# Side-chain substitutions in a minibinder against an NlpC/P60 family protein

Target, an NlpC/P60 family protein from Aestuariibius insulae (possibly a single domain of it): MWTADYIGWPFAEGGRSRAGIDCLGLYLLLNRERLGSTLPDLACTRAQAVRRRLVDAERAHWQAVDPVRIREGDLILMQAAGHLAHVGYAVDAVWMLHIEDDLGSRMARHGEHPIVSRIEGIYRYAA

Starting minibinder, 87 residues: NKKRKKKKKKALKKINREIVEYFKKNKPTEEEMEILHYAYDIIVQVVKGEVPLEKFKKFYKKAAKNKKLADIVKRILKKLEEVVKSQ

Here is the predicted structure of the unmutated complex.
Amino acid sequence: MWTADYIGWPFAEGGRSRAGIDCLGLYLLLNRERLGSTLPDLACTRAQAVRRRLVDAERAHWQAVDPVRIREGDLILMQAAGHLAHVGYAVDAVWMLHIEDDLGSRMARHGEHPIVSRIEGIYRYAA
Amino acid sequence: NKKRKKKKKKALKKINREIVEYFKKNKPTEEEMEILHYAYDIIVQVVKGEVPLEKFKKFYKKAAKNKKLADIVKRILKKLEEVVKSQ
Repeated sequence: MWTADYIGWPFAEGGRSRAGIDCLGLYLLLNRERLGSTLPDLACTRAQAVRRRLVDAERAHWQAVDPVRIREGDLILMQAAGHLAHVGYAVDAVWMLHIEDDLGSRMARHGEHPIVSRIEGIYRYAA
Repeated sequence: NKKRKKKKKKALKKINREIVEYFKKNKPTEEEMEILHYAYDIIVQVVKGEVPLEKFKKFYKKAAKNKKLADIVKRILKKLEEVVKSQ
């Protein structure tokens, strides 16, 4: 299963590689490596700023997704401590891949507590 | 609190490394990989104090019935118990 290659990666704020990556970096890297999608509007953006762009809408580029329609590559926007934003990569209808802290990248069930109660929205990029 | 946080992180990194090595070495089925992913998610929740150790113990009883997974989930439970007791 391809997800095993992306577990245990170290955290680094602003990181964009296996040597150190943050939540947005992992999301962008997975879209590129899994789906062949380069997502230019987020490349230089911190996760906190992503929340504002998705809400103010990039309507032509980022569409809100009903949770029952979630699929691989969707962006799962979550609340983190201190009103900070957190981002996860949807793997399928059950799982996401994310890195939130220096415990390493890992899988989590996005439909269950505590993740589900943190979700602010699910978004899909459309060029 | 810095010392306790650092010990927790170290223990979790060790547990994660064991799971990653298990995947590389044993090439588990998709179902077995999902079981181990779920195990790690519960472990993180327990270490963070979000759920009690008993949630992992319930999971362990089911997961240990899978003979291929029994060894790794038992080692993980022992490490998790050590972490919880040091809190």

The site on the target comprised an N-terminal patch (Met1, Thr3, Ala4, Ile7), strand residues Trp95 and Arg106 to Arg109, a largely acidic loop from Glu100 to Ser105, and a flank around His113 and Pro114. The binder met it mainly with helix 2, supported by helix 1.

All structures and effects described here came from computation, and none was measured in an experiment. Each mutant was made from, and compared with, the best design up to that point, called the template.

## Helix 2 and the charged residues of the site

The first mutant carried Lys48Val. Binder Lys48 had formed a salt bridge with target Asp101 while lying near the like charge of Arg106. The modelled interaction got weaker, and the template was kept. The mutant could not be placed reliably on the target, but a short, nonpolar valine cannot pair with the acidic loop, which probably mattered more than any relief of repulsion.

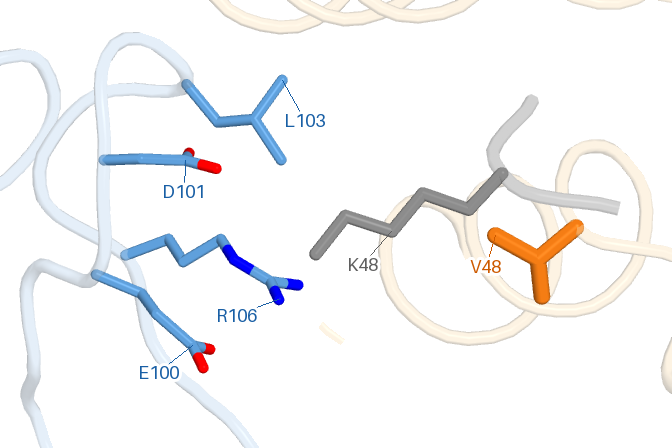
Lys48Val near target Glu100, Asp101 and Arg106, with the old side chain in gray, the new one in orange and target residues in blue. Dashes in these pictures mark polar contacts in a single prediction; the text follows the consensus of the predictions, so the two can differ.

Tyr38Glu replaced a binder ring that had rested against target Arg109. By the model, the mutant was about as likely to bind as the template, and it was not adopted. Glu38 formed a salt bridge with the same arginine, apparently an even trade for the aromatic contact.

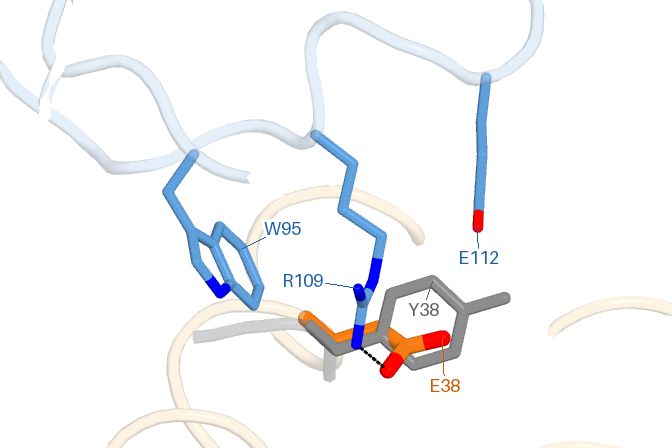
Tyr38Glu with target Trp95, Arg109 and Glu112.

Tyr38Lys exchanged the same tyrosine, the neighbor of target Arg109, for a basic residue. This mutant was less likely to bind, by the model, and was dropped. Its position on the target was uncertain. Lysine presumably gave up the ring contact while bringing a positive charge toward the arginine.

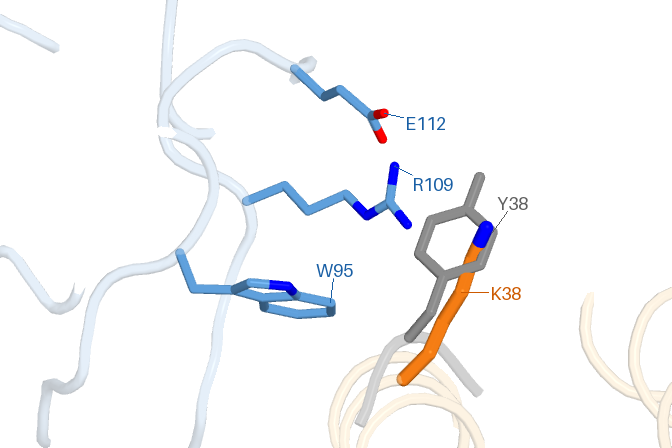
Tyr38Lys with target Trp95, Arg109 and Glu112.

Tyr38Glu was next combined with Lys48Arg, altering the binder's contacts with target Arg109 and Asp101, respectively. The modelled interaction grew stronger, and the double mutant became the template. Glu38 again paired with Arg109, while Arg48 bridged to Glu100 instead of Asp101, despite lying near target Arg118. Since Tyr38Glu alone had made little difference, the gain probably came from the longer reach of arginine, either by itself or together with Glu38.

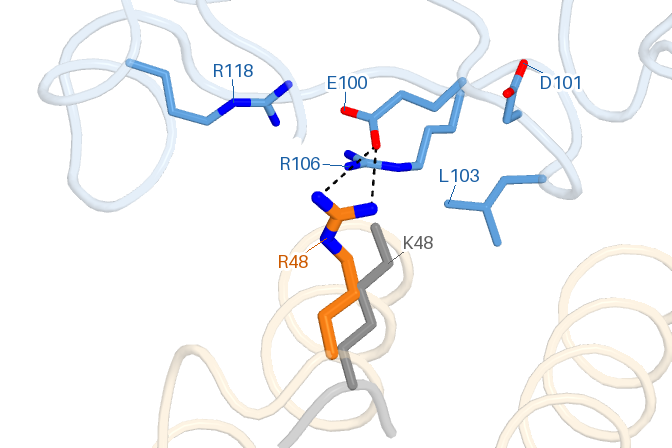
Lys48Arg with target Glu100, Asp101, Arg106 and Arg118.

## The two helices along the strands and N-terminal patch

Tyr40Phe removed the hydroxyl from a binder ring that lay against target Arg106. The model judged binding less likely, so Tyr40 stayed. No dependable pose emerged to show why, although phenylalanine keeps the ring, which pointed to a role for the hydroxyl.

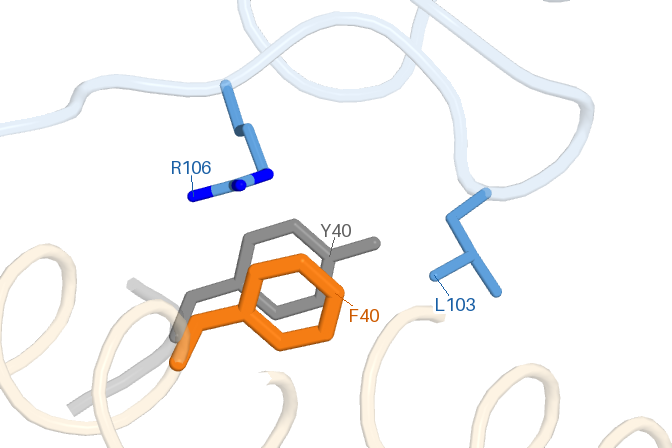
Tyr40Phe with target Leu103 and Arg106.

Lys13Asn and Met33Phe were introduced together. Lys13, in binder helix 1, had only grazed target Asp102, and Met33, in helix 2, had been in contact with target Met1. The modelled interaction became much weaker, and both substitutions were discarded. The complex could not be modelled with confidence. A rigid ring may have fitted the N-terminal patch less well than flexible methionine, but the loss of the lysine could also have contributed.

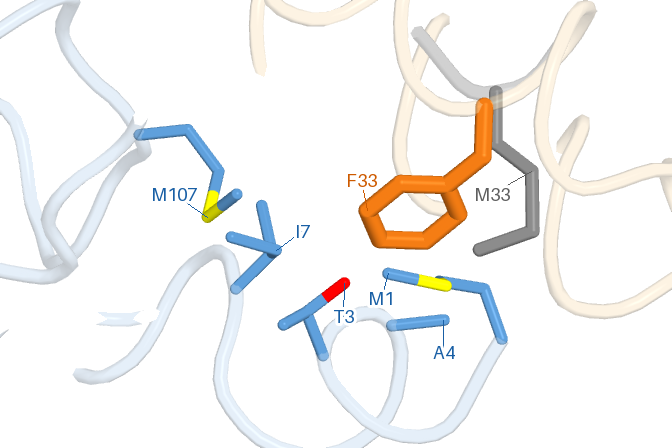
Met33Phe with target Met1, Thr3, Ala4 and Ile7.

Another double mutant carried Lys9Asp and Glu30Gln. Binder Lys9 had touched target Asp102 and formed a salt bridge with it, while Glu30 had lain against target Met1. Binding was less likely, by the model, and the template was unchanged. No reliable arrangement of the two chains was found. Placing an acid opposite Asp102 was the more obvious liability, though neither substitution was tested alone.

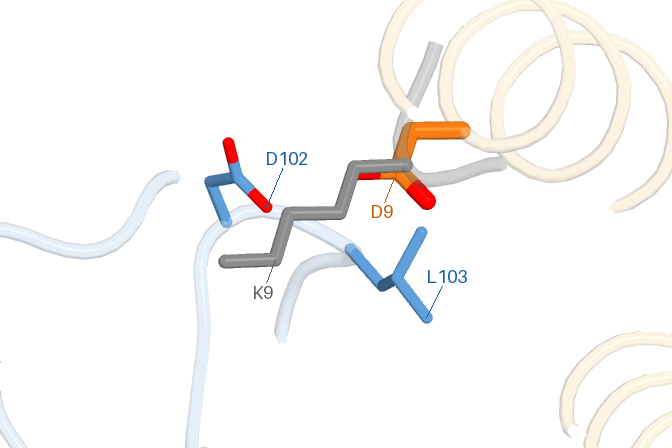
Lys9Asp with target Asp102 and Leu103.

Glu34Leu changed a binder residue that made only glancing contact with target Trp95. The modelled interaction strengthened, and the substitution was carried forward. Leu34 nestled against both Met1 and Trp95 of the target, and farther along the binder, Glu50 gained a backbone hydrogen bond to target His113. A hydrophobic side chain probably suited these nonpolar neighbors better than a carboxylate, which is costly to withdraw from water.

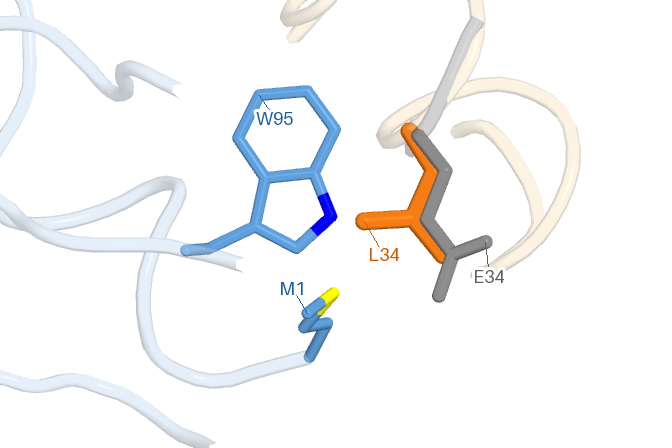
Glu34Leu with target Met1 and Trp95.

Tyr40Gln and Val44Glu altered two binder residues that lay against target Arg106. In the current template, Tyr40 also formed a hydrogen bond to the backbone of target Leu103. The mutant was far less likely to bind, by the model, and was set aside.

Glu44 formed a salt bridge with Arg106, and binder Lys13 gained contact with Leu103. However, Gln40 lacked the hydrogen bond and merely brushed Arg106 and Met107. Elsewhere, binder Glu38 lost its contact with Trp95, Arg48 its bridge to Glu100, and Glu50 its bond to His113. The new ion pair evidently did not offset these losses, which could not be assigned to either substitution alone.

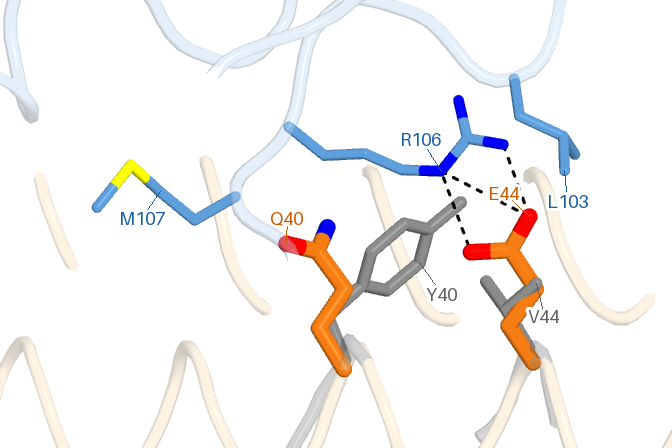
Tyr40Gln and Val44Glu with target Leu103, Arg106 and Met107.

Tyr40Phe was then made in the Leu34 template, where the tyrosine both covered target Arg106 and bonded to the Leu103 backbone. The modelled interaction weakened sharply, and the tyrosine was retained. Phe40 still lay against Arg106 but could not make the hydrogen bond. Because only the hydroxyl differed, this suggested that the ring alone was insufficient, in agreement with both earlier mutants at this position.

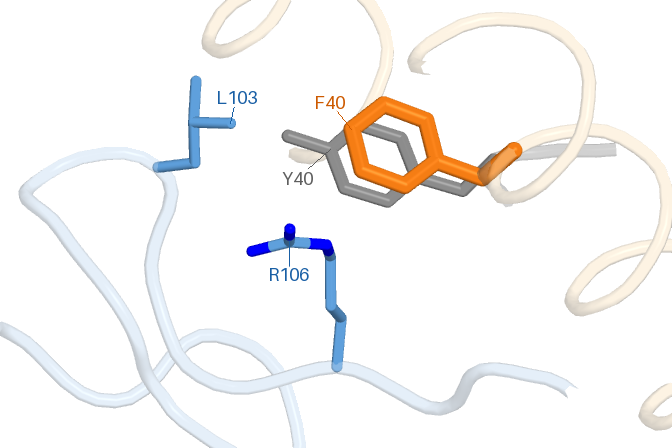
Tyr40Phe with target Leu103 and Arg106.

His37Trp was paired with Val51Asn. Binder His37 had formed a hydrogen bond with target Thr3 and sat among Ile7, Trp95 and Met107, whereas Val51, in a binder loop, had scarcely reached target His113. The model made binding much less likely, and neither substitution was kept. There was no trustworthy pose to inspect. Tryptophan may have been too large for the space histidine filled, although an effect of Asn51 could not be excluded.

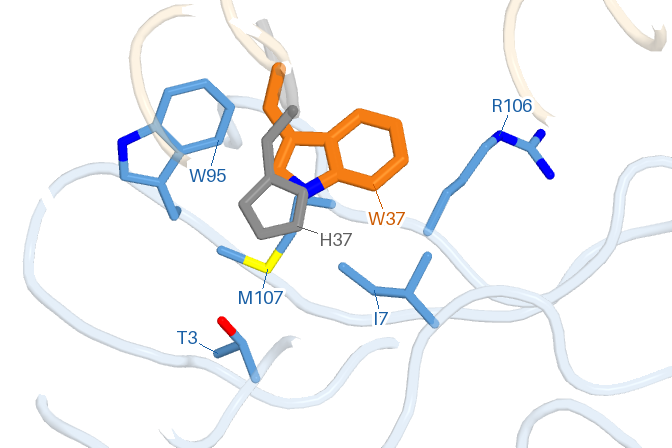
His37Trp with target Thr3, Ile7, Trp95 and Met107.

His37Asn and Arg48Leu changed the same enclosed histidine and the binder arginine that paired with target Glu100, near Arg106 and Arg118. A much weaker modelled interaction resulted, and the template stood. This mutant also lacked a well-defined position on the target. Asparagine would fill less of the space at position 37, and leucine, like valine before it, could not form a salt bridge at position 48. Either or both may have been responsible.

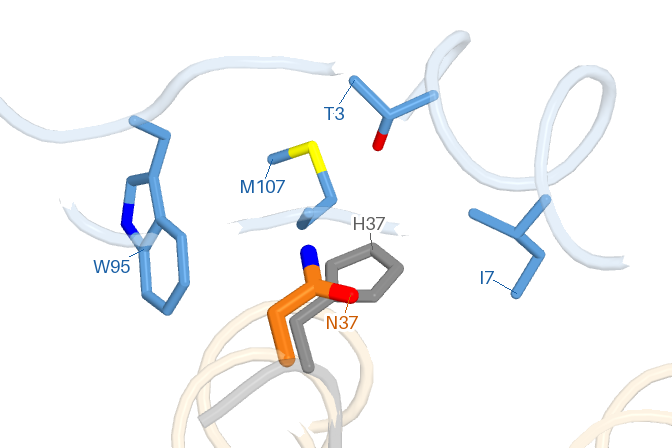
His37Asn with target Thr3, Ile7, Trp95 and Met107, shown with the mutant laid onto the template's pose.

## The margins of the interface

Phe23Val shortened a residue in binder helix 1 that had rested on target Ala4 and Ile7. By the model, the mutant was more likely to bind, and it became the template. Val23 retained only a faint contact with Ala4. Binder His37 gained close contact with target Thr3, while Lys9 lost contact with Leu103. These changes did not clearly explain the result, though removing the ring may have let the helices settle differently on the N-terminal patch.

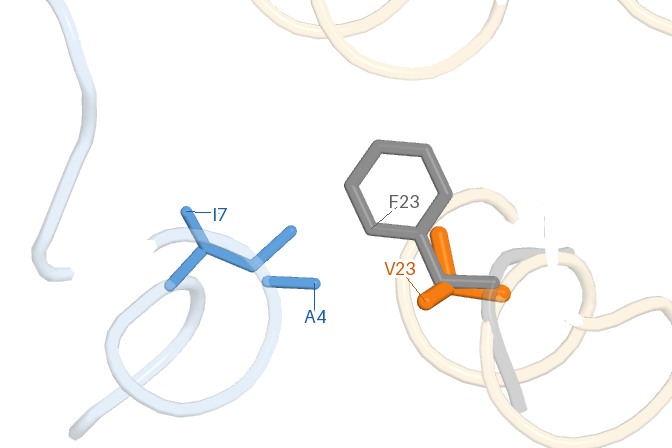
Phe23Val with target Ala4 and Ile7.

Gln45Asn removed one methylene from a helix 2 residue touching target Pro114. The modelled interaction got stronger, and Asn45 was carried forward. It kept the proline contact, while binder Glu50 gained a further hydrogen bond and close contact with target His113, and Lys13 came to rest against Leu103. The shorter amide may have allowed the binder loop to approach His113 more closely.

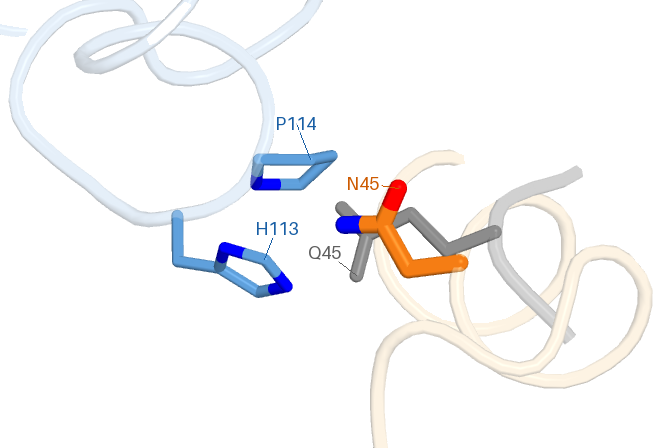
Gln45Asn with target His113 and Pro114.

Ala64Glu changed a residue in binder helix 3 that had no persistent contact with the target. The modelled interaction was essentially unchanged, and the substitution was not adopted. Glu64 likewise stayed clear of the target, which probably explained why the added charge mattered little.

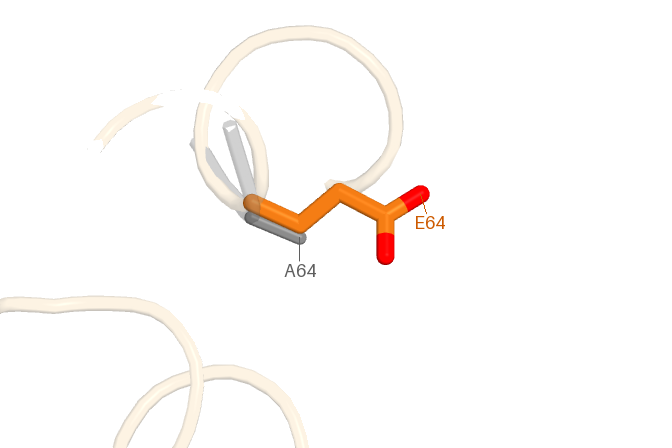
Ala64Glu, with no target residue close enough to be drawn.

Glu38Gln neutralized the binder residue that lay against target Trp95 and formed a salt bridge with Arg109. Binding became less likely, by the model, so Glu38 remained. Gln38 kept the tryptophan contact but lost the bridge. Binder Lys13 also lost contact with Leu103, and Glu50 no longer lay closely against His113. Taken with the earlier mutants, this suggested that Arg109 was served by either an acid or a tyrosine ring, and less well by an amide or a base.

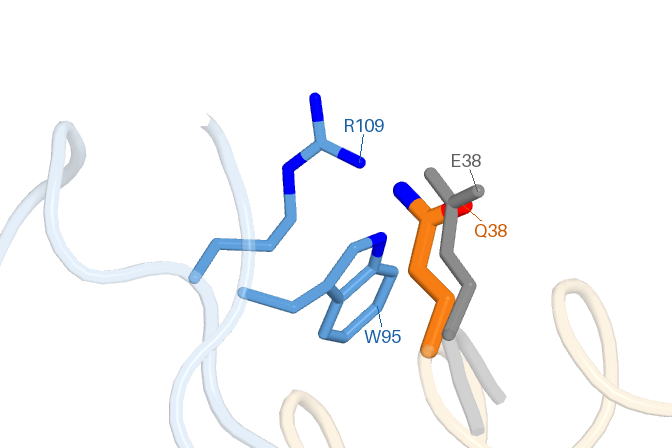
Glu38Gln with target Trp95 and Arg109.

Glu50Arg reversed the charge of a binder loop residue that touched target His113 and Pro114 and bonded to His113 through both backbone and side chain. The modelled interaction was far weaker, and the mutant was rejected. Arg50 kept the backbone bond and the proline contact but lost the side-chain interactions with His113. Binder Arg48 gained a salt bridge with Asp101 and moved away from Arg118, while Lys13 lost contact with Leu103. The likely cause was loss of the carboxylate as a partner for the histidine, perhaps compounded by added positive charge near the target's arginines.

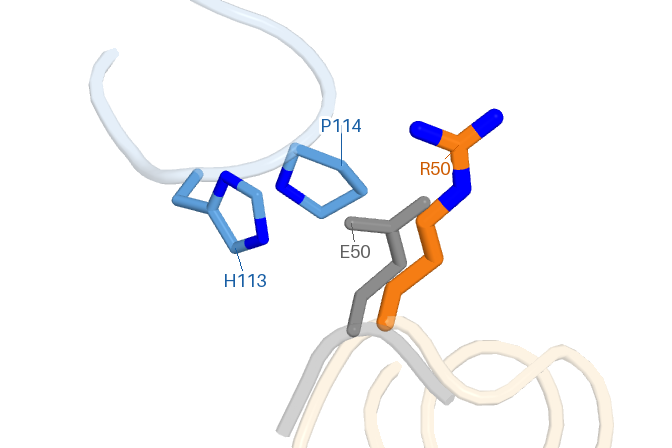
Glu50Arg with target His113 and Pro114.

## The resulting interface

The best design overall carried Phe23Val, Glu34Leu, Tyr38Glu, Gln45Asn and Lys48Arg. By the model, it was far more likely to bind than the starting design, and its interface was predicted with confidence.

Final sequence: NKKRKKKKKKALKKINREIVEYVKKNKPTEEEMLILHEAYDIIVNVVRGEVPLEKFKKFYKKAAKNKKLADIVKRILKKLEEVVKSQ

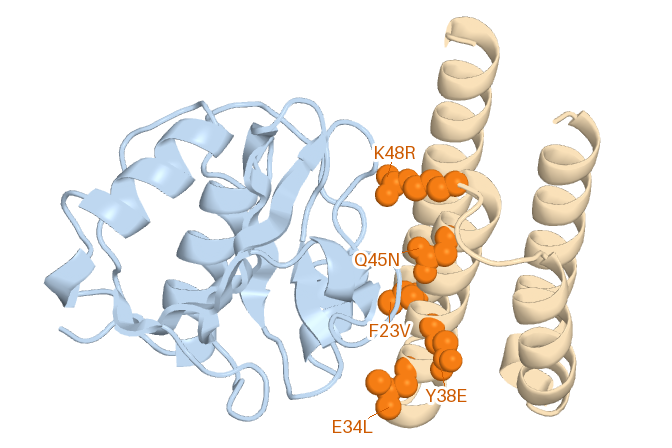
The whole final complex, with the target in pale blue, the binder in pale orange and side chains that differ from the start as orange spheres.

For this target, the predictions favored an interface carried by binder helix 2 and the loop after it. In the center, they favored a tyrosine at position 40, with its ring against target Arg106 and its hydroxyl available to the Leu103 backbone. His37 appeared well suited to the space among target Thr3, Ile7, Trp95 and Met107, although it was changed only in double mutants. Binder Asp41, which bridged to Arg106 and bonded to the Arg109 backbone, was never varied.

Around this center, the predictions favored a hydrophobic leucine at binder position 34 beside target Met1, an acid at 38 facing Arg109 (where tyrosine had done about as well), a long basic side chain at 48 facing Glu100 and Asp101, and a glutamate at 50 for His113. The smaller side chains valine and asparagine were preferred at 23 and 45. In helix 1, Lys9 complemented target Asp102, and Asn16, also untested, bonded to the backbone of the same loop.

The predictions argued against removing the Tyr40 hydroxyl, placing lysine or glutamine at 38, making 48 nonpolar, or reversing the charge at 50. On the weaker evidence of double mutants, they also disfavored an acid at 9, a bulky ring at 33, a larger or smaller residue at 37, and trading the Tyr40 and Val44 contacts for a new salt bridge to Arg106.